# Stepwise replacements in a nanobody against a SET domain methyltransferase

The target is a SET domain-containing protein-lysine N-methyltransferase from Mesorhizobium sp.

Target sequence: MTDRIFDRCNAVYVKNVRCKGRGVFANVPFKVGDVIDRAPTWAFEGDEATILNRTGLIEYYFVRDDLQREGNNRVVGYVVFGFISLVNHSSNPNAETIWTDGEAGAWASIVAIKDIMVDEEITHRYKNIPDYPSKVKFIE

Starting nanobody, numbered sequentially rather than by an antibody scheme: QVQLQESGGGLVQAGGSLRLSCAASGSGVRINIMTWYRQAPGKQREWVATMFTNIENDYASSVEGRFTLSRDNAKNTVYLQMNSLKPEDTAVYYCNLLYNGKSYWGQGTQVTVSS

This is the structural model for those sequences.
Amino acid sequence: MTDRIFDRCNAVYVKNVRCKGRGVFANVPFKVGDVIDRAPTWAFEGDEATILNRTGLIEYYFVRDDLQREGNNRVVGYVVFGFISLVNHSSNPNAETIWTDGEAGAWASIVAIKDIMVDEEITHRYKNIPDYPSKVKFIE
Amino acid sequence: QVQLQESGGGLVQAGGSLRLSCAASGSGVRINIMTWYRQAPGKQREWVATMFTNIENDYASSVEGRFTLSRDNAKNTVYLQMNSLKPEDTAVYYCNLLYNGKSYWGQGTQVTVSS
């Protein structure tokens, strides 16, 4: 069989974190630069954002700071269908969420920026976008 | 500070092969995520393939089975082996490195496939 891939090893797991809801934890060690999770996205624009901001989804969607400043940019944010959406924020994170392209558009990847031990919680930092509502943040 | 240098482009007949290289240089730079794009005249830039450190590489359906990514960590270089080339593969090929939260681009290398 030629279908062995890293994510088939259940590289992360989910459990409750006191006062933060669910969190994502390492089930294997990661080295700096390793992809922890990669997930497809669903992009939405300003009209949809107005509706989504009135729902609980406001706490889970992401904004790409690399696209918000372009003229006629209609994409406002992304729903990420993967463990990345459950990763808690930290002011001193061990990971960073980045955008990668794929066949059907943008994918979000979360990448280790420190060595991460088994059972360590995976965290990333909220990125502010000057023109985006401040409510689009993860709990620190 | 980080620089990317593509090479290996050229003119080739349909059915032929080329190997593109993308060499990364700069203090402490490592290849974590390297992506190839291509852009034909008058067209939008198209994603081709992405190499990761620890997960399976990803390929556009138009090139899967014909193009193969590989790396030489000692040379800090990623290769794109392009086999069974078609005129539709004619484009300027660019590499992109995602490193320390920033995106770096090479200058591109021309691939021309004649029928």

All structures and outcomes below are computational predictions, and none has been measured in the laboratory.

## 1. F52L/Y59S

In the nanobody's CDR2, Phe52 rests against target Val35 and Arg38, while Tyr59 only grazes target Glu103. Computed binding goes down sharply, and the starting design remains the parent.

The variant cannot be placed reliably on the target. Leucine may cover the valine and the arginine stem less well than a flat ring does, although the two replacements are not separated.

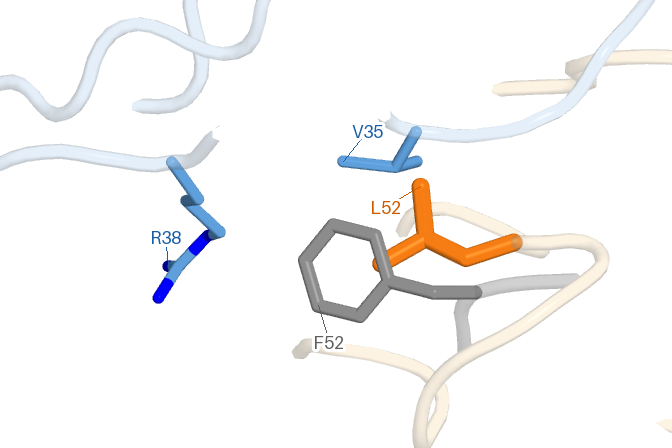
F52L beside target Val35 and Arg38, with the old side chain gray, the new one orange and target residues blue. In every panel, a dashed line is a polar contact in that particular model; the description keeps to bonds found in a majority of the models.

## 2. R30F/E56F

Both nanobody residues are peripheral: Arg30 in CDR1 brushes target Val32, and Glu56 in CDR2 brushes target Arg4. The pair is computed to be highly unfavorable and is discarded.

No dependable binding mode emerges. Phenylalanine removes a negative charge near the target arginine, but such marginal contacts do not explain so large a loss.

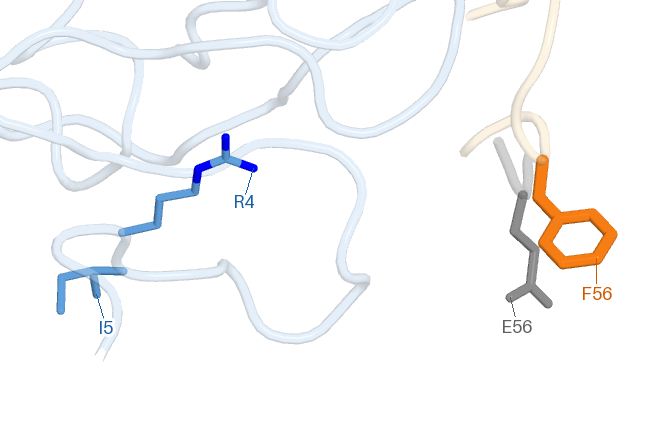
E56F near target Arg4 and Ile5.

## 3. N54D/Y59F/G101A

Asn54 in CDR2 lies against target Asp34 and Val35 and hydrogen-bonds to the latter's backbone. Nanobody Tyr59 and Gly101 (CDR3) just reach target Glu103 and Glu96, respectively. The variant is predicted to bind much worse, so the parent stands.

Its position on the target is uncertain. Aspartate lacks the donor group of asparagine and would put a negative charge beside target Asp34, making N54D a plausible, though unisolated, cause.

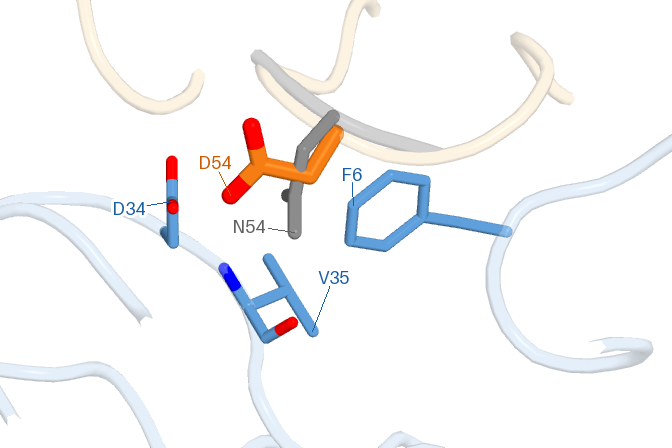
N54D, overlaid on the parent's pose, with target Phe6, Asp34 and Val35.

## 4. N32Y/L98F

Asn32 in CDR1 makes only slight contact with target Gly33, as does Leu98 in CDR3 with target strand residues Ile98, Trp99 and Thr100. The pair is predicted to be beneficial, and the variant becomes the parent.

Tyr32 now lies over target Val32 and Gly33, and Phe98 meets target Ile98 and Glu140. Elsewhere, nanobody Ile33 reaches target Val111 and framework Trp47 bonds to the backbone of target Asp101, although framework Ser61 loses a hydrogen bond to target Glu103. The larger side chains probably fill loosely occupied space, but either could account for the gain.

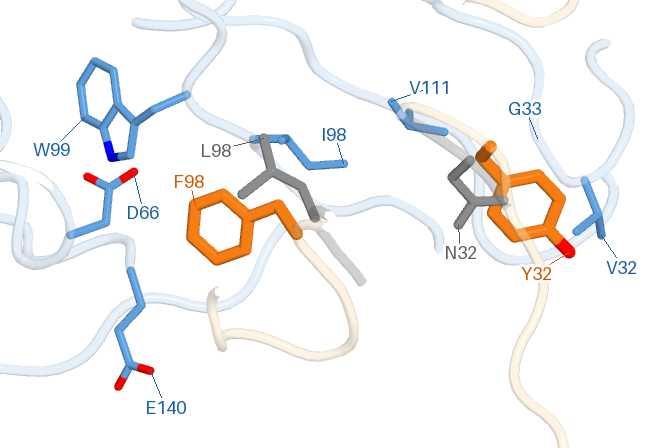
N32Y/L98F, with the old binder overlaid on the new pose, near target Val32, Gly33, Ile98 and Glu140.

## 5. T53Y/F98L

Thr53 in CDR2 sits against target Gly33 and hydrogen-bonds to its backbone; nanobody Phe98 contacts target Ile98 and Glu140. By the model, the variant is far less likely to bind, and it is dropped.

The complex is poorly defined. Since the starting design docks with Leu98, suspicion falls on Tyr53, which may be too bulky to reproduce threonine's close approach to the target backbone.

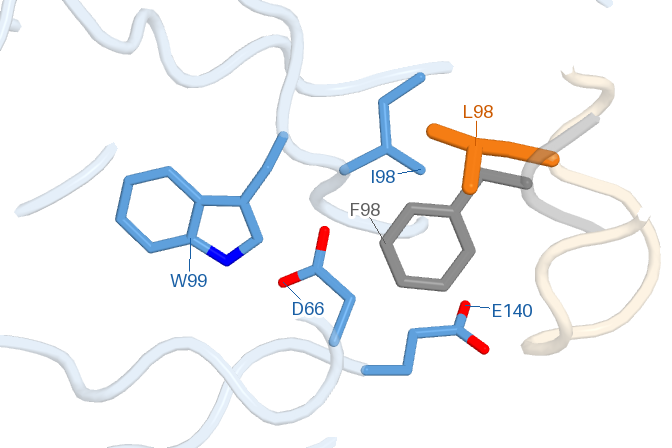
F98L among target Asp66, Ile98, Trp99 and Glu140.

## 6. Y32G/N54G

This step concerns nanobody Tyr32, which covers target Val32 and Gly33, and nanobody Asn54, which bonds to the backbone of target Val35. Computed binding falls steeply, and the parent is kept.

No trustworthy arrangement is found. The glycines remove two side chains that hold the same target loop, and they probably also make both CDRs more flexible.

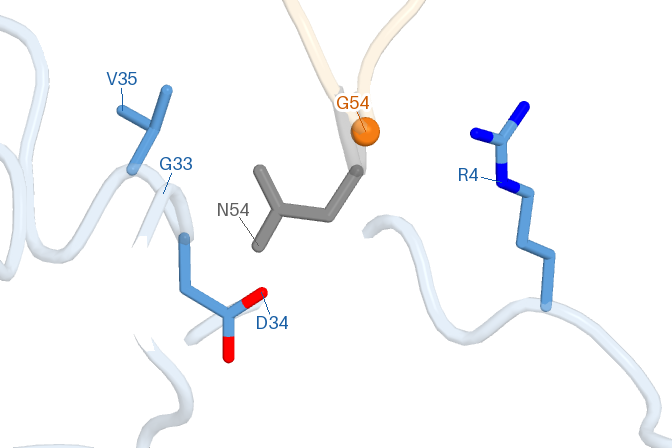
N54G beside target Arg4, Gly33, Asp34 and Val35.

## 7. M34L/F98Q/Y99K

Met34 in CDR1 has no persistent target contact. In CDR3, Phe98 leans on target Ile98 and Glu140, and Tyr99 skims target Glu96. Computed binding goes up, and all three replacements are carried forward.

Gln98 still touches target Ile98 and adds a hydrogen bond to the backbone of target Trp99, while nanobody Ser61 regains its bond to target Glu103. Nanobody Leu34 stays out of steady contact, and Lys99 only skims target Glu96. An amide may suit this exposed strand backbone better than a ring, though the other replacements could contribute through loop shape or charge.

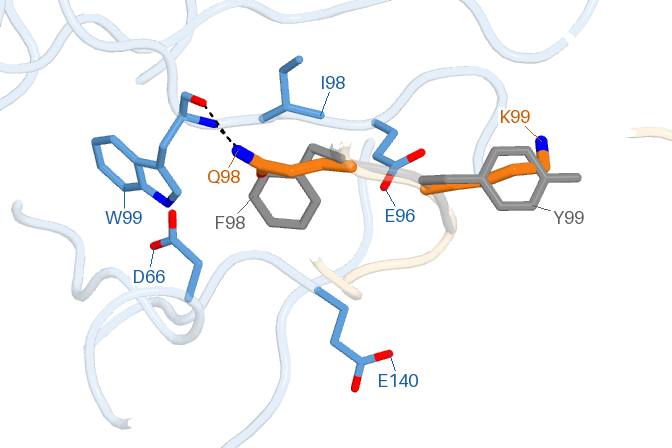
F98Q/Y99K with target Glu96, Ile98, Trp99 and Glu140.

## 8. D58E/Q98L

Asp58 in CDR2 forms a salt bridge with target Arg38, and nanobody Gln98 engages target Ile98 and the Trp99 backbone. The pair is predicted to be deleterious and is not adopted.

Glu58 preserves the salt bridge. Leu98 keeps the contact with target Ile98, but its side chain cannot hydrogen-bond, which is the likelier source of the loss.

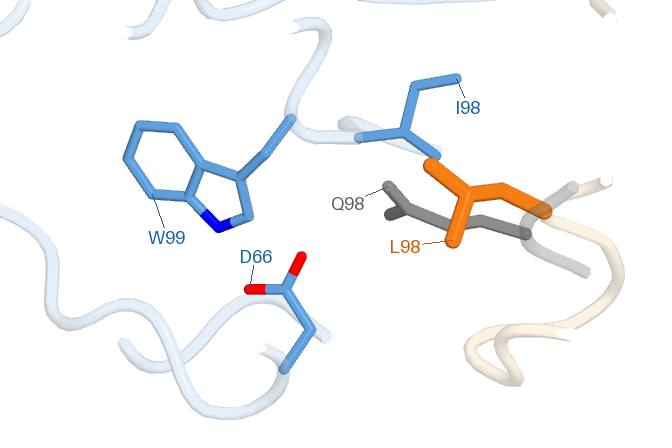
Q98L beside target Asp66, Ile98 and Trp99.

## 9. F52L/N54Q/E56I

All three positions lie in CDR2. Phe52 covers target Val35 and Arg38, Asn54 bonds to the target Val35 backbone, and in this parent Glu56 forms a salt bridge with target Arg4. Predicted binding is much worse, leaving the parent in place.

The model settles on no clear complex. Losing the ring, lengthening the amide side chain and removing the charge could each weaken the fit.

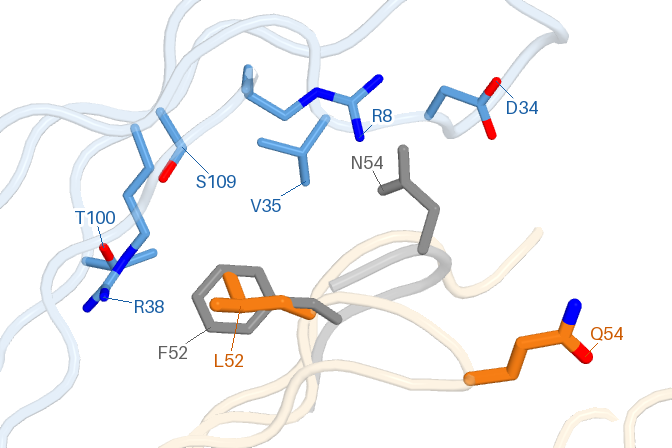
F52L/N54Q, overlaid on the parent's pose, near target Asp34, Val35 and Arg38.

## 10. E56D/S103R

Nanobody Glu56 pairs with target Arg4, whereas Ser103 in CDR3 scarcely reaches target Asp66. The step is predicted to be about neutral, and the parent is retained.

The shorter Asp56 loses steady contact. Arg103 forms a salt bridge with target Asp66 and bonds to the target Trp99 backbone, while nanobody Gln98 switches its hydrogen bond from that backbone to target Glu96. Gains and losses appear to cancel.

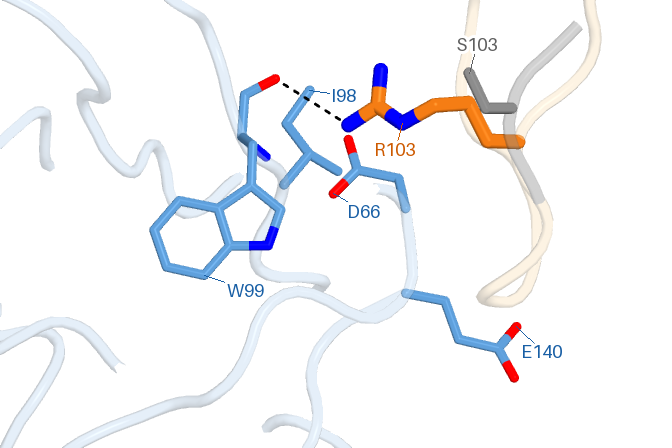
S103R with target Asp66, Ile98, Trp99 and Glu140.

## 11. K99S/G101W

In CDR3, Lys99 lightly touches target Glu96, and Gly101 now hydrogen-bonds to that residue through its own backbone. Computed binding is essentially unchanged, and neither replacement is kept.

Ser99 remains marginal. Trp101 preserves the backbone bond and spreads across target Pro93, Glu96, Ile113, Arg125 and Glu140. The contacts do not explain why this added surface brings no net benefit.

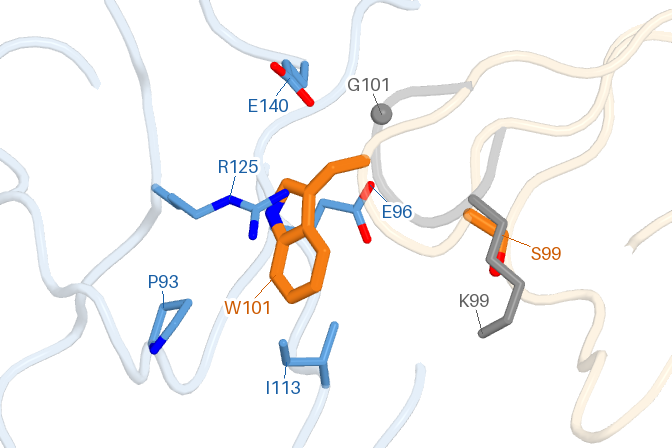
K99S/G101W with target Pro93, Glu96, Ile113, Arg125 and Glu140.

## 12. I33R/F52W/Q98W

Ile33 in CDR1 nestles against target Ile98 and Val111. Nanobody Phe52 covers target Val35 and Arg38, and Gln98 bonds to the target Trp99 backbone. The combination is computed to be strongly unfavorable and is set aside.

The variant has no reliable docking geometry. Arginine would bring charge onto a hydrophobic patch, and two tryptophans may crowd an already close fit.

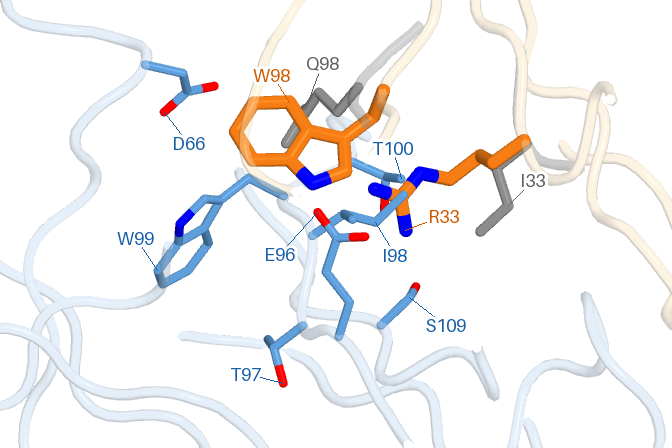
I33R/Q98W, overlaid on the parent's pose, near target Glu96, Ile98, Trp99, Thr100 and Ser109.

## 13. I33P/F52H/I55V

These nanobody residues all provide nonpolar contact: Ile33 with target Ile98 and Val111, Phe52 with target Val35 and Arg38, and Ile55 (CDR2) with target Val35. The model makes the variant far less likely to bind, so the parent stays.

Pro33 hardly reaches target Ile98, and His52 keeps only target Arg38, although Val55 still meets target Val35. Nanobody Ile31 takes over from Tyr32 on target Val32 and Gly33. This suggests a rearranged CDR1 together with thinner hydrophobic packing.

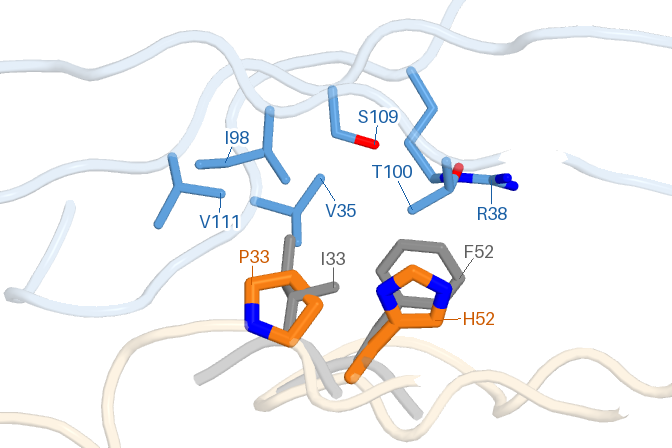
I33P/F52H among target Val35, Arg38, Ile98 and Val111.

## 14. Y32A/Q98Y/K99H

Nanobody Tyr32 spans target Val32 and Gly33, Gln98 holds target Ile98 and the Trp99 backbone, and Lys99 grazes target Glu96. Computed binding goes down, and the variant is not retained.

Ala32 reaches only target Gly33, and His99 has no lasting contact. Tyr98 rests on target Glu96 and Ile98 without the backbone bond, and nanobody Asn100 loses its bond to target Glu96. Reduced loop coverage and lost hydrogen bonds may both matter.

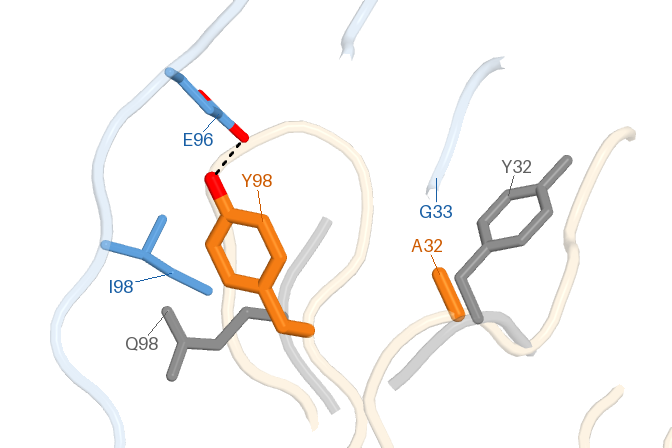
Y32A/Q98Y, with the old binder overlaid on the new pose, near target Gly33, Glu96 and Ile98.

## 15. I33M/D58E

Nanobody Ile33 contacts target Ile98 and Val111, and Asp58 pairs with target Arg38. The variant is predicted to bind better, and both replacements are kept.

Met33 retains target Ile98 and exchanges target Val111 for Ser109, while Glu58 maintains the salt bridge. In the framework, Ala60 gains contact with target Glu103, and Tyr37 replaces Trp47 in bonding to the target Asp101 backbone. Flexible methionine and the longer acid may let the nanobody settle differently. Neither is tested alone, although D58E also occurs in the unfavorable pair of step 8.

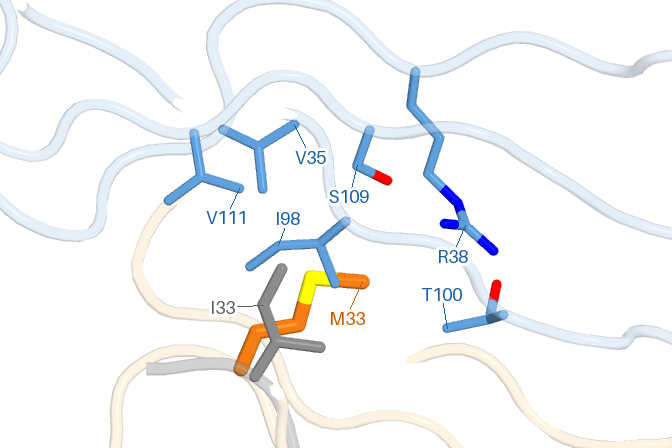
I33M among target Ile98, Thr100, Ser109 and Val111.

## Final design and target preferences

The step 15 variant is the best overall. It carries N32Y/I33M/M34L/D58E/L98Q/Y99K, has a confidently modelled interface and is predicted to bind far better than the start.

Final sequence: QVQLQESGGGLVQAGGSLRLSCAASGSGVRIYMLTWYRQAPGKQREWVATMFTNIENEYASSVEGRFTLSRDNAKNTVYLQMNSLKPEDTAVYYCNLQKNGKSYWGQGTQVTVSS

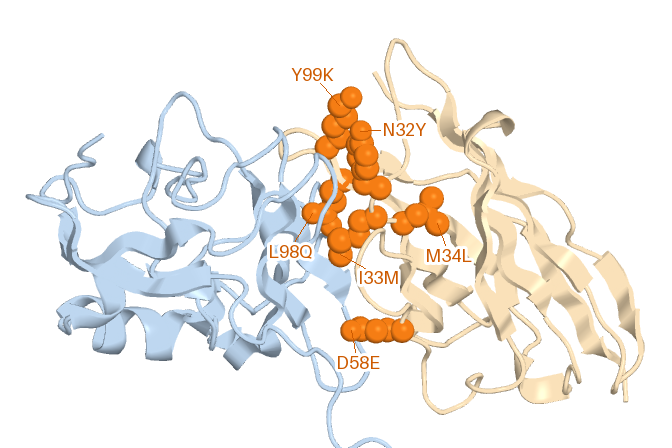
The final complex, with the target pale blue, the nanobody pale orange and side chains that differ from the start as orange spheres.

The predictions favor a binder that holds both the target loop from Val32 to Val35 and the target strand from Glu96 to Asp101. At the loop, they favor aromatic nanobody residues at 32 and 52, a nonpolar one at 55, and compact Thr53 and Asn54 to hydrogen-bond with the target backbone. An acid at nanobody position 58 pairs with target Arg38.

Along the strand, the preferred binder has hydrophobic Met33 on target Ile98 and Gln98 bonded to the target Trp99 backbone, with its CDR3 backbone engaging target Glu96. Framework Tyr37, Trp47, Ala60 and Ser61 hold target Asp101 to Glu103, and framework Arg45 pairs with target Glu70, although none of these positions is varied.

The predictions disfavor variants that disturb nanobody positions 52 to 54, put arginine or proline at 33, shrink Tyr32 or give up the Gln98 amide, with the caveat that all these replacements come in combinations. Extra CDR3 contacts from Trp101 or Arg103 bring no net computed gain in the pairs tried.